Target, DUF1244 domain-containing protein from Gammaproteobacteria: MDEHTQIELEAAAFRHLVGFLQEKTDVQNIDLMNLAGFCRNCLSKWYMAAAEERGITLDYEEAREII

Starting binder: SRRFVRLARRLLRIERRYGDSPEMKRIVRKLRRAIRRGDPLAIINAALEAYNDMRDAVEKEPGNRRIRRFFRRYKRLFEKLVEEYYEIRRRNQ

Predicted complex (target, then binder):
């Protein structure tokens, strides 16, 4: 499997994770943090960090709208 | 709960002194609005964002005493806020 295809699979899995967590409306971010050490906001922050490493400027609200 | 809101206001004060990055300013506005509305879920969520931001900063600069001191103070009060939040949520069930 080439690198491009692997990246696409990883992106699809990430988008699925985001949607899955959004649908879990009875699970609050504080619950996720206490259980797993991360919450939905962490996904946005990780996306912003990846953008920063690549010289792309995003603010938090832009990242939240993507995630 | 009067104790919950008092804790939230103390956290807001720490956030305002900690820094004025665009992200921290956004979090401060979010927490201030949540306190004004008296919305416990909005309060705990905004406080959690600042907690994560400070924790990440400590991890990036572990030798930075100022950041560590702010995070230590914030974490201590945040843990109490979480206890009060779960008490509020339990009563409302």
């Amino acid at each position: 499997m080439d690198e491009h295809t692997q990246i696409e699979l990883e992106a699809a899995a990430f988008r699925h994770l985001v949607g899955f967590l959004q649908e879990k409306t009875d699970v609050q971010n504080i619950d996720l943090m206490n259980l797993a050490g991360f919450c939905r906001n962490c996904l946005s922050k990780w996306y912003m960090a990846a953008a920063e490493e690549r010289g792309i400027t995003l603010d938090y609200e832009e990242a939240r709208e993507i995630i | 709960s009067r104790r919950f809101v008092r804790l939230a206001r103390r956290l807001l004060r720490i956030e305002r002194r900690y820094g004025d990055s665009p992200e921290m300013k956004r979090i401060v506005r979010k927490l201030r609005r949540a306190i004004r509305r008296g919305d416990p879920l909005a309060i705990i969520n905004a406080a959690l964002e600042a907690y994560n931001d400070m924790r990440d900063a400590v991890e990036k600069e572990p030798g930075n005493r100022r950041i560590r001191r702010f995070f230590r103070r914030y974490k201590r009060l945040f843990e109490k806020l979480v206890e009060e939040y779960y008490e509020i949520r339990r009563r409302n069930q």

Nothing here was measured in a laboratory: the structures are computed, and each effect was called from how favorably a structure prediction model judged the interface.

### Trial 1: Ile44 to Val

The first replacement was Ile44 to Val, in the binder's third helix. Ile44 packed against the target's Ile30. The predicted binding outlook for Ile44 to Val was negative, and the starting binder remained the incumbent. The model could not place the variant reliably, so its new contacts are unknown. Valine is the smaller side chain, and probably covered less of the target's Ile30.

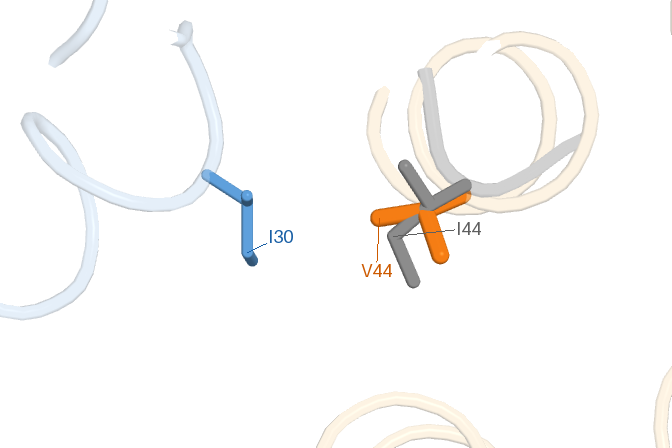
Close-up of Ile44 to Val, with the old side chain in gray, the new one in orange and the target's Ile30 in blue. These views use one predicted model apiece and draw its polar contacts as dashes; only those that persist from model to model count as bonds in the text.

### Trial 2: Leu41 to Arg, with Glu79 to Lys

Two replacements were made together: Leu41 to Arg in helix 3 and Glu79 to Lys in helix 4. Leu41 packed against the target's Gln28, while Glu79 had no lasting contact with the target. Applied to this binder, the pair was predicted to yield a tighter binder, and both changes were carried forward. Arg41 still packed on Gln28, Lys79 touched nothing steadily, and the binder's Arg89 lost its hydrogen bond to Gln28. Both changes made the binder more positive, which may suit a target rich in acidic residues, but the trial does not separate their effects.

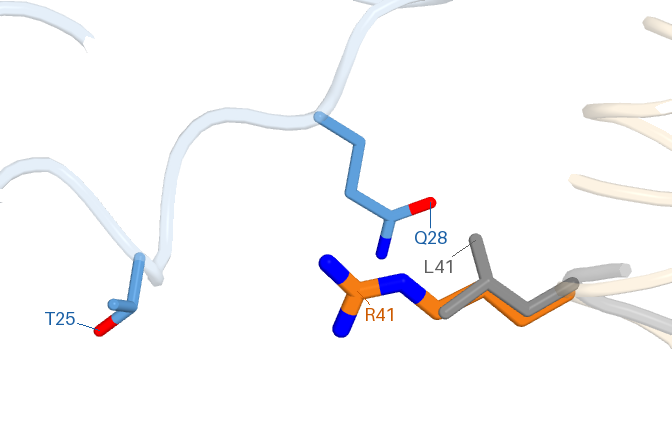
Close-up of Leu41 to Arg, with the target's Thr25 and Gln28.

### Trial 3: Glu49 to Asp, with Tyr86 to Glu

This trial combined Glu49 to Asp in helix 3 with Tyr86 to Glu in helix 4. Glu49 made only slight contact with the target's Asn41 and Tyr60, whereas Tyr86 hydrogen-bonded to the target's Asp31 and Asn34. Here the pair was predicted to lower binding, so neither change was kept. Asp49 gained a hydrogen bond to Asn41, and the binder's Arg41 gained one to the backbone of Thr25. Against that, Arg55 lost its hydrogen bond to the backbone of Gly37, and Glu86 sat near Asp31, a residue of the same charge. That repulsion is a plausible cause, though the two replacements were not tested apart.

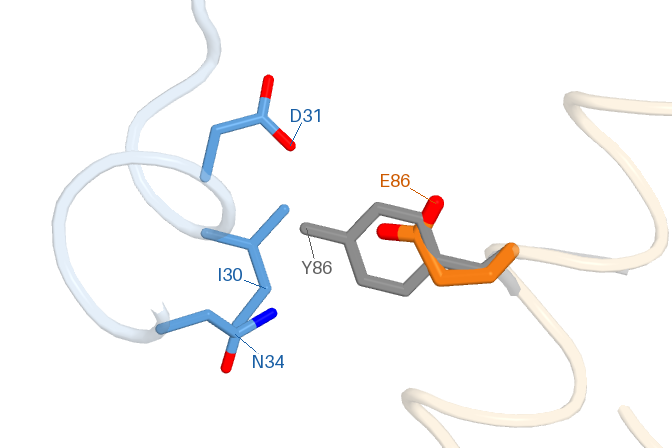
Close-up of Tyr86 to Glu, with the target's Ile30, Asp31 and Asn34.

### Trial 4: Glu23 to Ile

Glu23 to Ile fell in helix 2, where Glu23 only grazed the target's Tyr60. The predicted binding outlook was neutral: the variant was about equal to the incumbent, which stayed in place. Ile23 touched Tyr60 just as lightly. With so little contact before or after, the exchange of a charged side chain for a greasy one probably had little to act on.

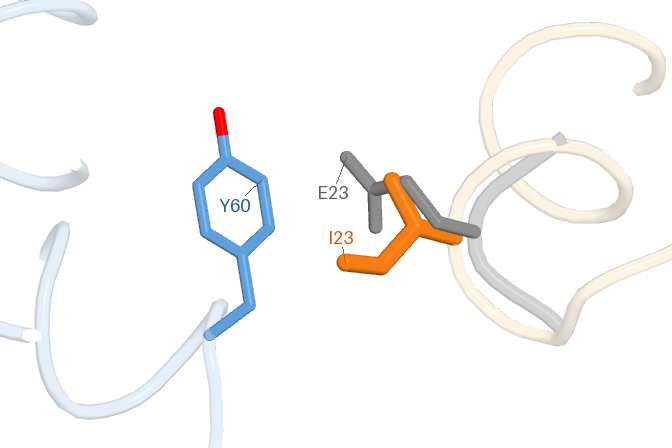
Close-up of Glu23 to Ile, with the target's Tyr60.

### Trial 5: Tyr86 to Phe

Tyr86 to Phe removed a single hydroxyl group from the helix 4 residue that hydrogen-bonded to the target's Asp31 and Asn34. Applied to this binder, the replacement was predicted to yield a much looser binder, and it was not adopted. The variant had no reliable modelled position, so its contacts cannot be described. Phenylalanine keeps the aromatic ring but offers no polar group to Asp31 and Asn34, which may account for the large loss.

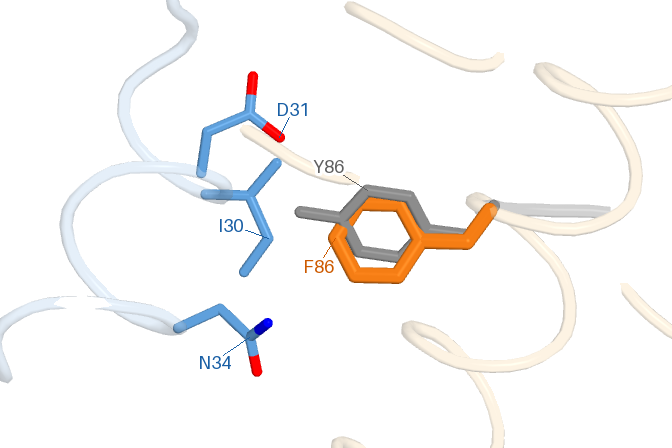
Close-up of Tyr86 to Phe, with the target's Ile30, Asp31 and Asn34.

### Trial 6: Asn52 to Val

Asn52 to Val lay in helix 3. Asn52 made light contact with four target residues: Met33, Cys39, Cys42 and Lys45. Here the replacement was predicted to raise binding, and Val52 joined the incumbent. It packed on Cys42 and Lys45, while the binder's Asp56 lost its salt bridge with Lys45. A nonpolar side chain probably suits this largely nonpolar spot better than an amide does.

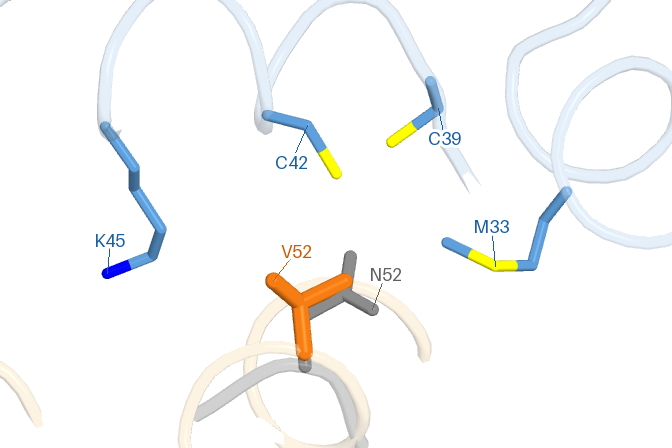
Close-up of Asn52 to Val, with the target's Met33, Cys39, Cys42 and Lys45.

### Trial 7: Tyr18 to Phe, with Arg41 to Ala

Tyr18 to Phe, in helix 1, was paired with Arg41 to Ala in helix 3. Tyr18 had no steady contact with the target; Arg41 packed on the target's Gln28. The predicted binding outlook for the pair was negative, and the incumbent kept both original residues. Phe18 was equally remote from the target, and Ala41 made only marginal contact with Gln28, although the binder's Arg89 regained a hydrogen bond to that residue. The likelier cause is the loss of arginine's length and charge at position 41, but Tyr18 was not tested separately.

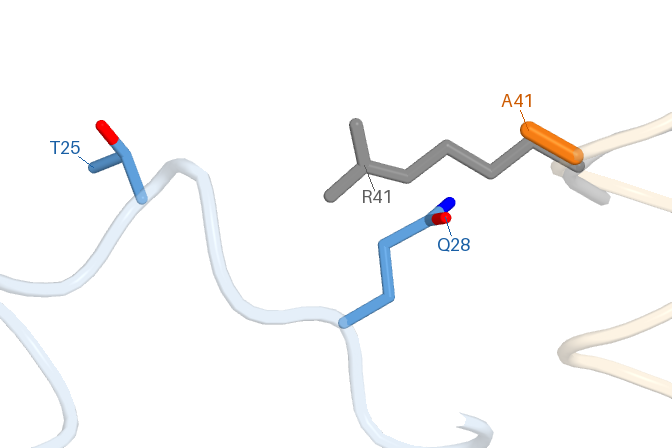
Close-up of Arg41 to Ala, with the target's Thr25 and Gln28.

### Trial 8: four replacements around the interface

Glu23 to Phe, Arg41 to Asn, Glu49 to Leu and Val82 to Ile were made together. Glu23 now formed a salt bridge with the target's Lys45 and packed on Tyr60. Arg41 packed on Gln28, Glu49 lightly touched Asn41 and Tyr60, and Val82 packed on Ile30. Applied to this binder, the set was predicted to yield a looser binder, and none of it was kept. Phe23 still packed on Tyr60 but lost the salt bridge, and Asn41 only brushed Gln28. Leu49 packed on Asn41 and Tyr60, Ile82 held its place on Ile30, and the binder's Asp56 packed on Lys45 and formed a salt bridge with it. Losing charged groups may have outweighed the added greasy contact, but the cost cannot be assigned to one position.

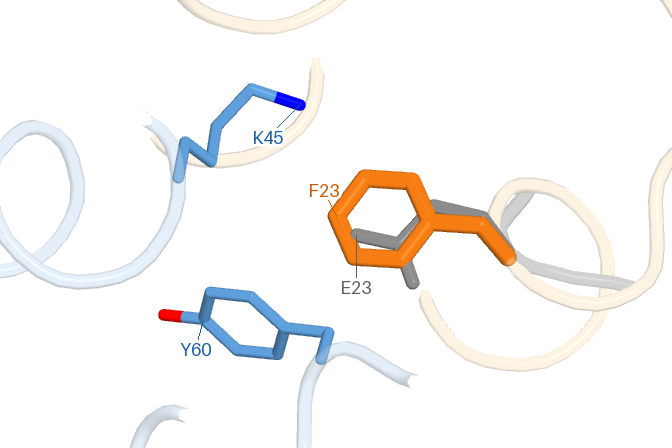
Close-up of Glu23 to Phe, with the target's Lys45 and Tyr60.

### Trial 9: four replacements, from the loop to helix 3

This set comprised Gly19 to Ser in a loop, Arg26 to Lys in helix 2, and Ile44 to Met and Asp53 to Asn in helix 3. Gly19 had no steady target contact. Arg26 packed on the target's Tyr60 and Glu61 and formed a salt bridge with Glu61; Ile44 packed on Ile30; Asp53 formed a salt bridge with Lys45. Here the set was predicted to raise binding, and all four changes entered the incumbent. Ser19 remained without contact, Lys26 packed on Glu61 alone, Met44 stayed on Ile30, and Asn53 barely reached Lys45. Elsewhere in the binder, Lys30 gained a salt bridge with Glu61, and Glu49 gained a hydrogen bond to Tyr60 while lying near the like-charged Glu61. The contacts do not show which replacement mattered.

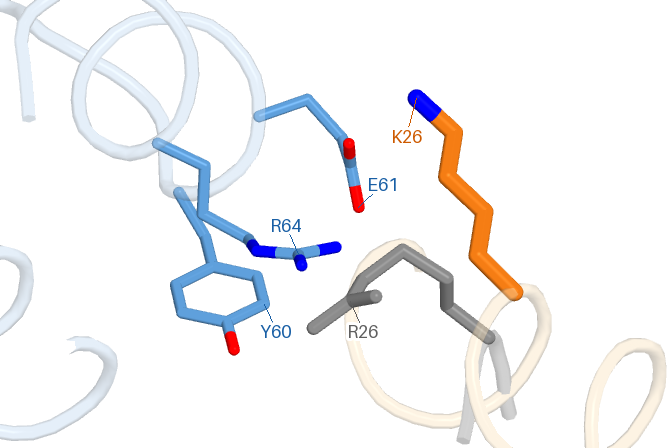
Close-up of Arg26 to Lys, with the target's Tyr60, Glu61 and Arg64.

### Trial 10: Glu49 to Pro

Glu49 to Pro was made within helix 3. By now Glu49 hydrogen-bonded to the target's Tyr60 and formed a salt bridge with Arg64, despite the nearby Glu61. The predicted binding outlook was negative, and Glu49 stayed. Pro49 made only faint contact with Asn41 and Tyr60, while the binder's Val52 and Asp56 lost their packing on Asn41 and Lys45 respectively. Proline has no acid to offer and fits poorly within a helix; either could explain the loss.

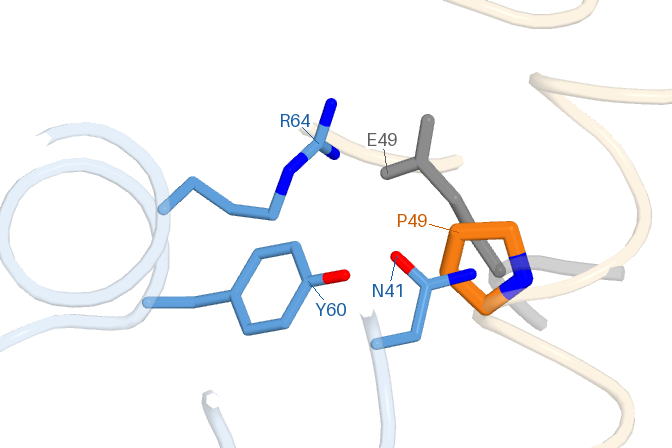
Close-up of Glu49 to Pro, with the target's Asn41, Tyr60 and Arg64.

### Trial 11: Leu48 to Ile, with Tyr86 to Arg

Leu48 to Ile in helix 3 was joined by Tyr86 to Arg in helix 4. Leu48 packed on the target's Asn29, Ile30, Met33 and Cys39. Tyr86 packed on Ile30 and hydrogen-bonded to Asp31 and Asn34. Applied to this binder, the pair was predicted to yield a binder equivalent to the incumbent, which was left unchanged. Ile48 kept all four contacts, Arg86 had none that lasted, and the binder's Glu49 gained packing on Tyr60. The contacts do not explain why losing those of Tyr86 cost so little, though arginine is at least polar and opposite in charge to Asp31.

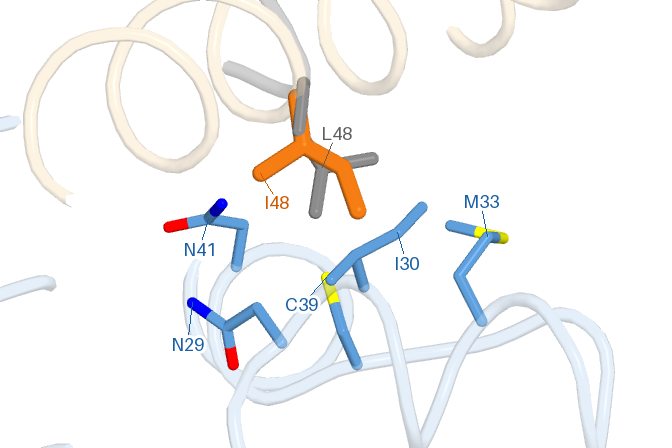
Close-up of Leu48 to Ile, with the target's Asn29, Ile30, Met33, Cys39 and Asn41.

### Trial 12: Glu49 to Ser

Glu49 to Ser returned to the helix 3 residue that bonded to the target's Tyr60 and Arg64. Here the replacement was predicted to lower binding, and it was not carried forward. Ser49 only skimmed Asn41. The binder's Val52 gained packing on Lys45, but Glu23 lost its packing on Tyr60, Lys30 its salt bridge with Glu61, and Tyr51 its packing on Met33. Serine is short and uncharged, so it probably could not replace glutamate's reach and charge.

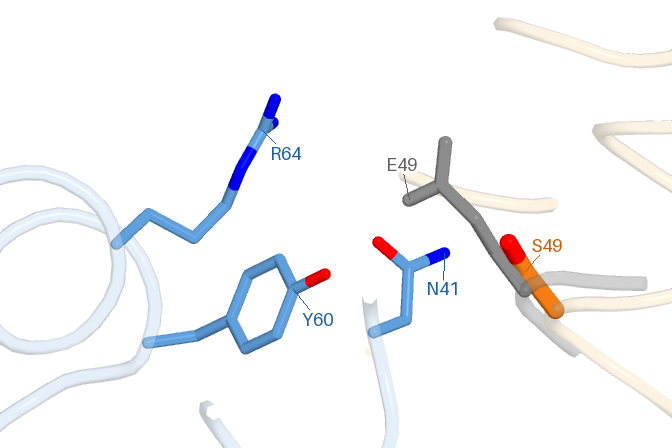
Close-up of Glu49 to Ser, with the target's Asn41, Tyr60 and Arg64.

### Trial 13: Val52 to Ser

Val52 to Ser replaced a helix 3 side chain that packed on the target's Asn41 and Cys42. The predicted binding outlook was negative, and Val52 remained. Ser52 formed a hydrogen bond to Lys45, but nearby binder residues lost contacts: Glu23 with Tyr60, Leu48 with Cys39, and Glu49 its hydrogen bond to Tyr60. The new polar contact probably did not repay the lost nonpolar surface.

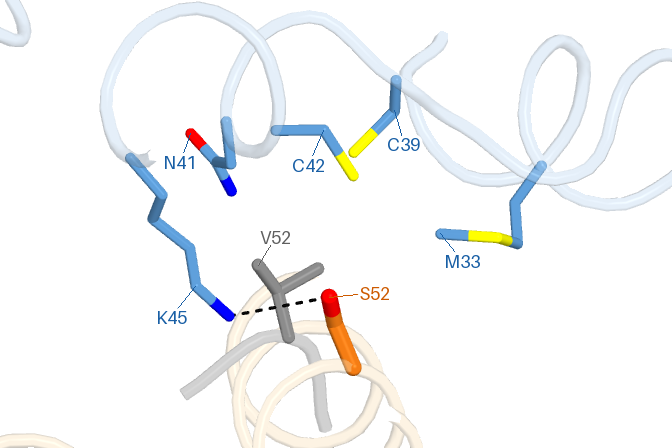
Close-up of Val52 to Ser, with the target's Met33, Cys39, Asn41, Cys42 and Lys45.

### Trial 14: Phe4 to Ala

Phe4 to Ala lay in helix 1, where Phe4 had no steady contact with the target. Applied to this binder, it was predicted to yield a tighter binder, and Ala4 was carried forward. Ala4 made no steady contact either. The binder's Glu49 gained packing on Tyr60, while Asp56 lost a salt bridge with Lys45. These distant shifts do not explain the gain.

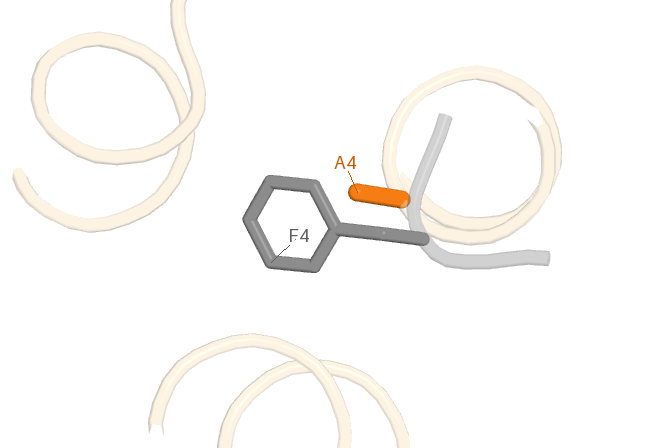
Close-up of Phe4 to Ala, with no target residue near enough to be drawn.

### Trial 15: Glu49 to Thr, with Tyr85 to Phe

Glu49 to Thr in helix 3 was combined with Tyr85 to Phe in helix 4. Glu49 hydrogen-bonded to and packed on the target's Tyr60, near the like-charged Glu61. Tyr85 hydrogen-bonded to Gln28 and packed on Gln28 and Ile30. Here the pair was predicted to lower binding greatly, and neither change was kept. Thr49 hydrogen-bonded to Asn41 instead, and Phe85 kept the packing but not the hydrogen bond. The binder's Val52 gained packing on Lys45, while Glu23, Lys30 and Tyr51 lost contacts with Tyr60, Glu61 and Met33. Both replacements removed a polar or charged group that had a partner, so either or both may be responsible.

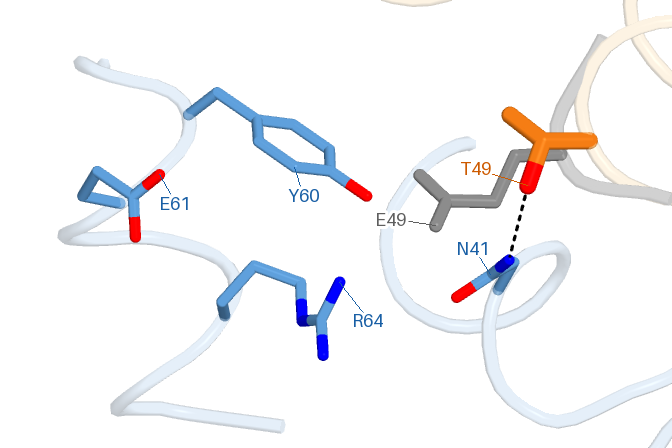
Close-up of Glu49 to Thr, with the target's Asn41, Tyr60, Glu61 and Arg64.

### Trial 16: Arg89 to Asp

Arg89 to Asp reversed the charge of a helix 4 residue that formed a salt bridge with the target's Asp31. The predicted binding outlook was strongly negative, and Arg89 stayed. Asp89 had no steady target contact, and the binder's Glu49 and Tyr85 lost packing on Tyr60 and Gln28. An acid facing Asp31 would be expected to repel where arginine attracted.

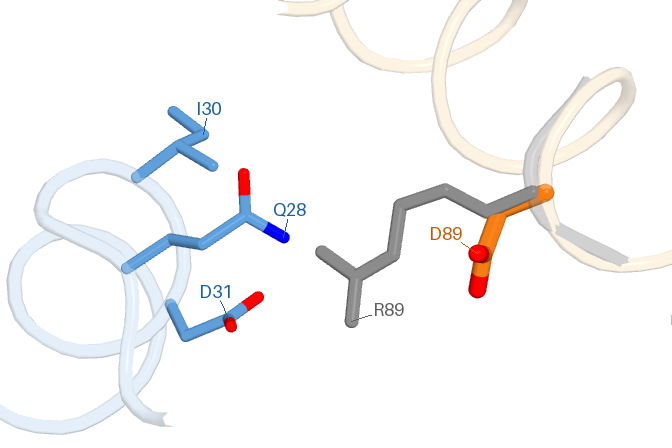
Close-up of Arg89 to Asp, with the target's Gln28, Ile30 and Asp31.

### Trial 17: four replacements in helices 3 and 4

Leu48 to Gly, Glu49 to Ser, Asp56 to Ser and Tyr85 to Phe were made together. Leu48 packed on the target's Asn29, Ile30, Met33 and Cys39, and Asp56 on Lys45. Glu49 bonded to and packed on Tyr60; Tyr85 did the same with Gln28 and also packed on Ile30. Applied to this binder, the set was predicted to yield a far looser binder, and the incumbent was retained. No dependable arrangement was modelled, so the new contacts are unknown. All four side chains became smaller or less polar, which may have weakened the interface in several places at once.

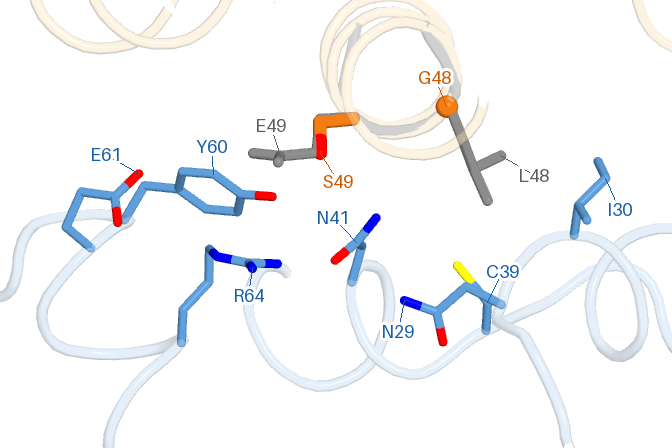
Close-up of Leu48 to Gly and Glu49 to Ser, with the variant laid onto the earlier design's pose and the target's Asn29, Ile30, Cys39, Asn41, Tyr60, Glu61 and Arg64.

### Trial 18: Glu83 to Ala

Glu83 to Ala was made in helix 4, where Glu83 had no steady target contact. Here the replacement was predicted to keep binding steady, and the incumbent retained Glu83. Ala83 made no steady contact either, which is consistent with a position that matters little to the interface.

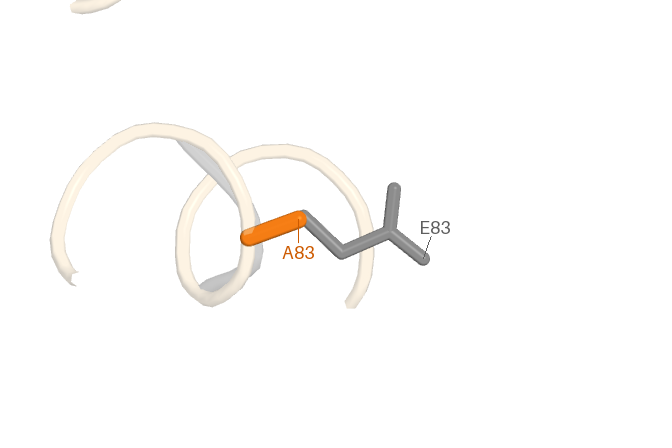
Close-up of Glu83 to Ala, with no target residue near enough to be drawn.

### Trial 19: Glu23 to Leu, with Val52 to Asn

Glu23 to Leu in helix 2 accompanied Val52 to Asn in helix 3. Glu23 formed a salt bridge with the target's Lys45 and packed on Tyr60; Val52 packed on Asn41 and Cys42. The predicted binding outlook for the pair was strongly negative, and neither change was adopted. Leu23 kept only the packing on Tyr60, and Asn52 only light contacts with Met33, Cys39, Cys42 and Lys45. The binder's Asp56 exchanged its packing on Lys45 for a salt bridge, while Glu49 and Tyr51 lost packing on Tyr60 and Met33. Losing a charge at 23 and a nonpolar side chain at 52 may both have contributed.

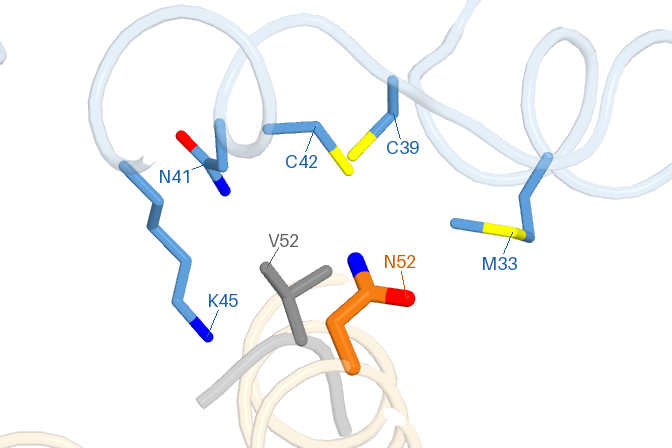
Close-up of Val52 to Asn, with the target's Met33, Cys39, Asn41, Cys42 and Lys45.

### The final design

The best design was the one reached with Phe4 to Ala. It was predicted to bind far better than the starting binder, from which it differs by eight replacements: Ala4, Ser19, Lys26, Arg41, Met44, Val52, Asn53 and Lys79.

Final binder: SRRAVRLARRLLRIERRYSDSPEMKKIVRKLRRAIRRGDPRAIMNAALEAYVNMRDAVEKEPGNRRIRRFFRRYKRLFKKLVEEYYEIRRRNQ

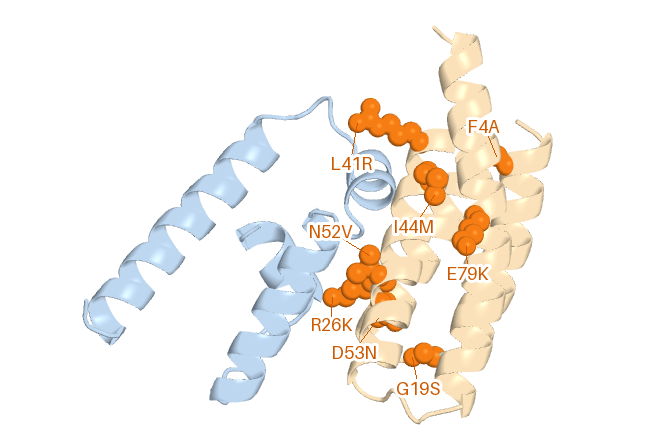
The whole final complex, with the target in pale blue, the binder in pale orange and the side chains that differ from the start as orange spheres.

### What this target wants from a binder

The predictions favor a nonpolar center with polar and charged residues around it. Toward the target's Ile30, Met33 and Cys39, position 48 suits a bulky aliphatic residue: leucine and isoleucine looked interchangeable, though isoleucine was tested only beside another change. Position 44 also favors size, since valine fell short and methionine belonged to an improved set. Position 52, near Cys42, favors valine over serine, and over asparagine as well.

Around that center, charge and polarity matter. Arg89 suits Asp31, and an acid there should be avoided. Tyr86 should not become phenylalanine; glutamate also looked poor, in a pair, while arginine was tolerated alongside a second change. Tyr85 is best kept, although its hydroxyl was never tested alone. Arg41 appears useful beside Gln28, though every test of it was shared.

Near Tyr60, glutamate is the favored residue at position 49: proline and serine each lowered predicted binding alone, and aspartate, leucine and threonine appeared only in weaker combinations. Glu23 is worth keeping once it pairs with Lys45, but the evidence is less direct. Lysines at 26 and 30 suit Glu61. Finally, Phe4 to Ala shows that a position away from the interface can still shift the prediction, for reasons the contacts do not reveal.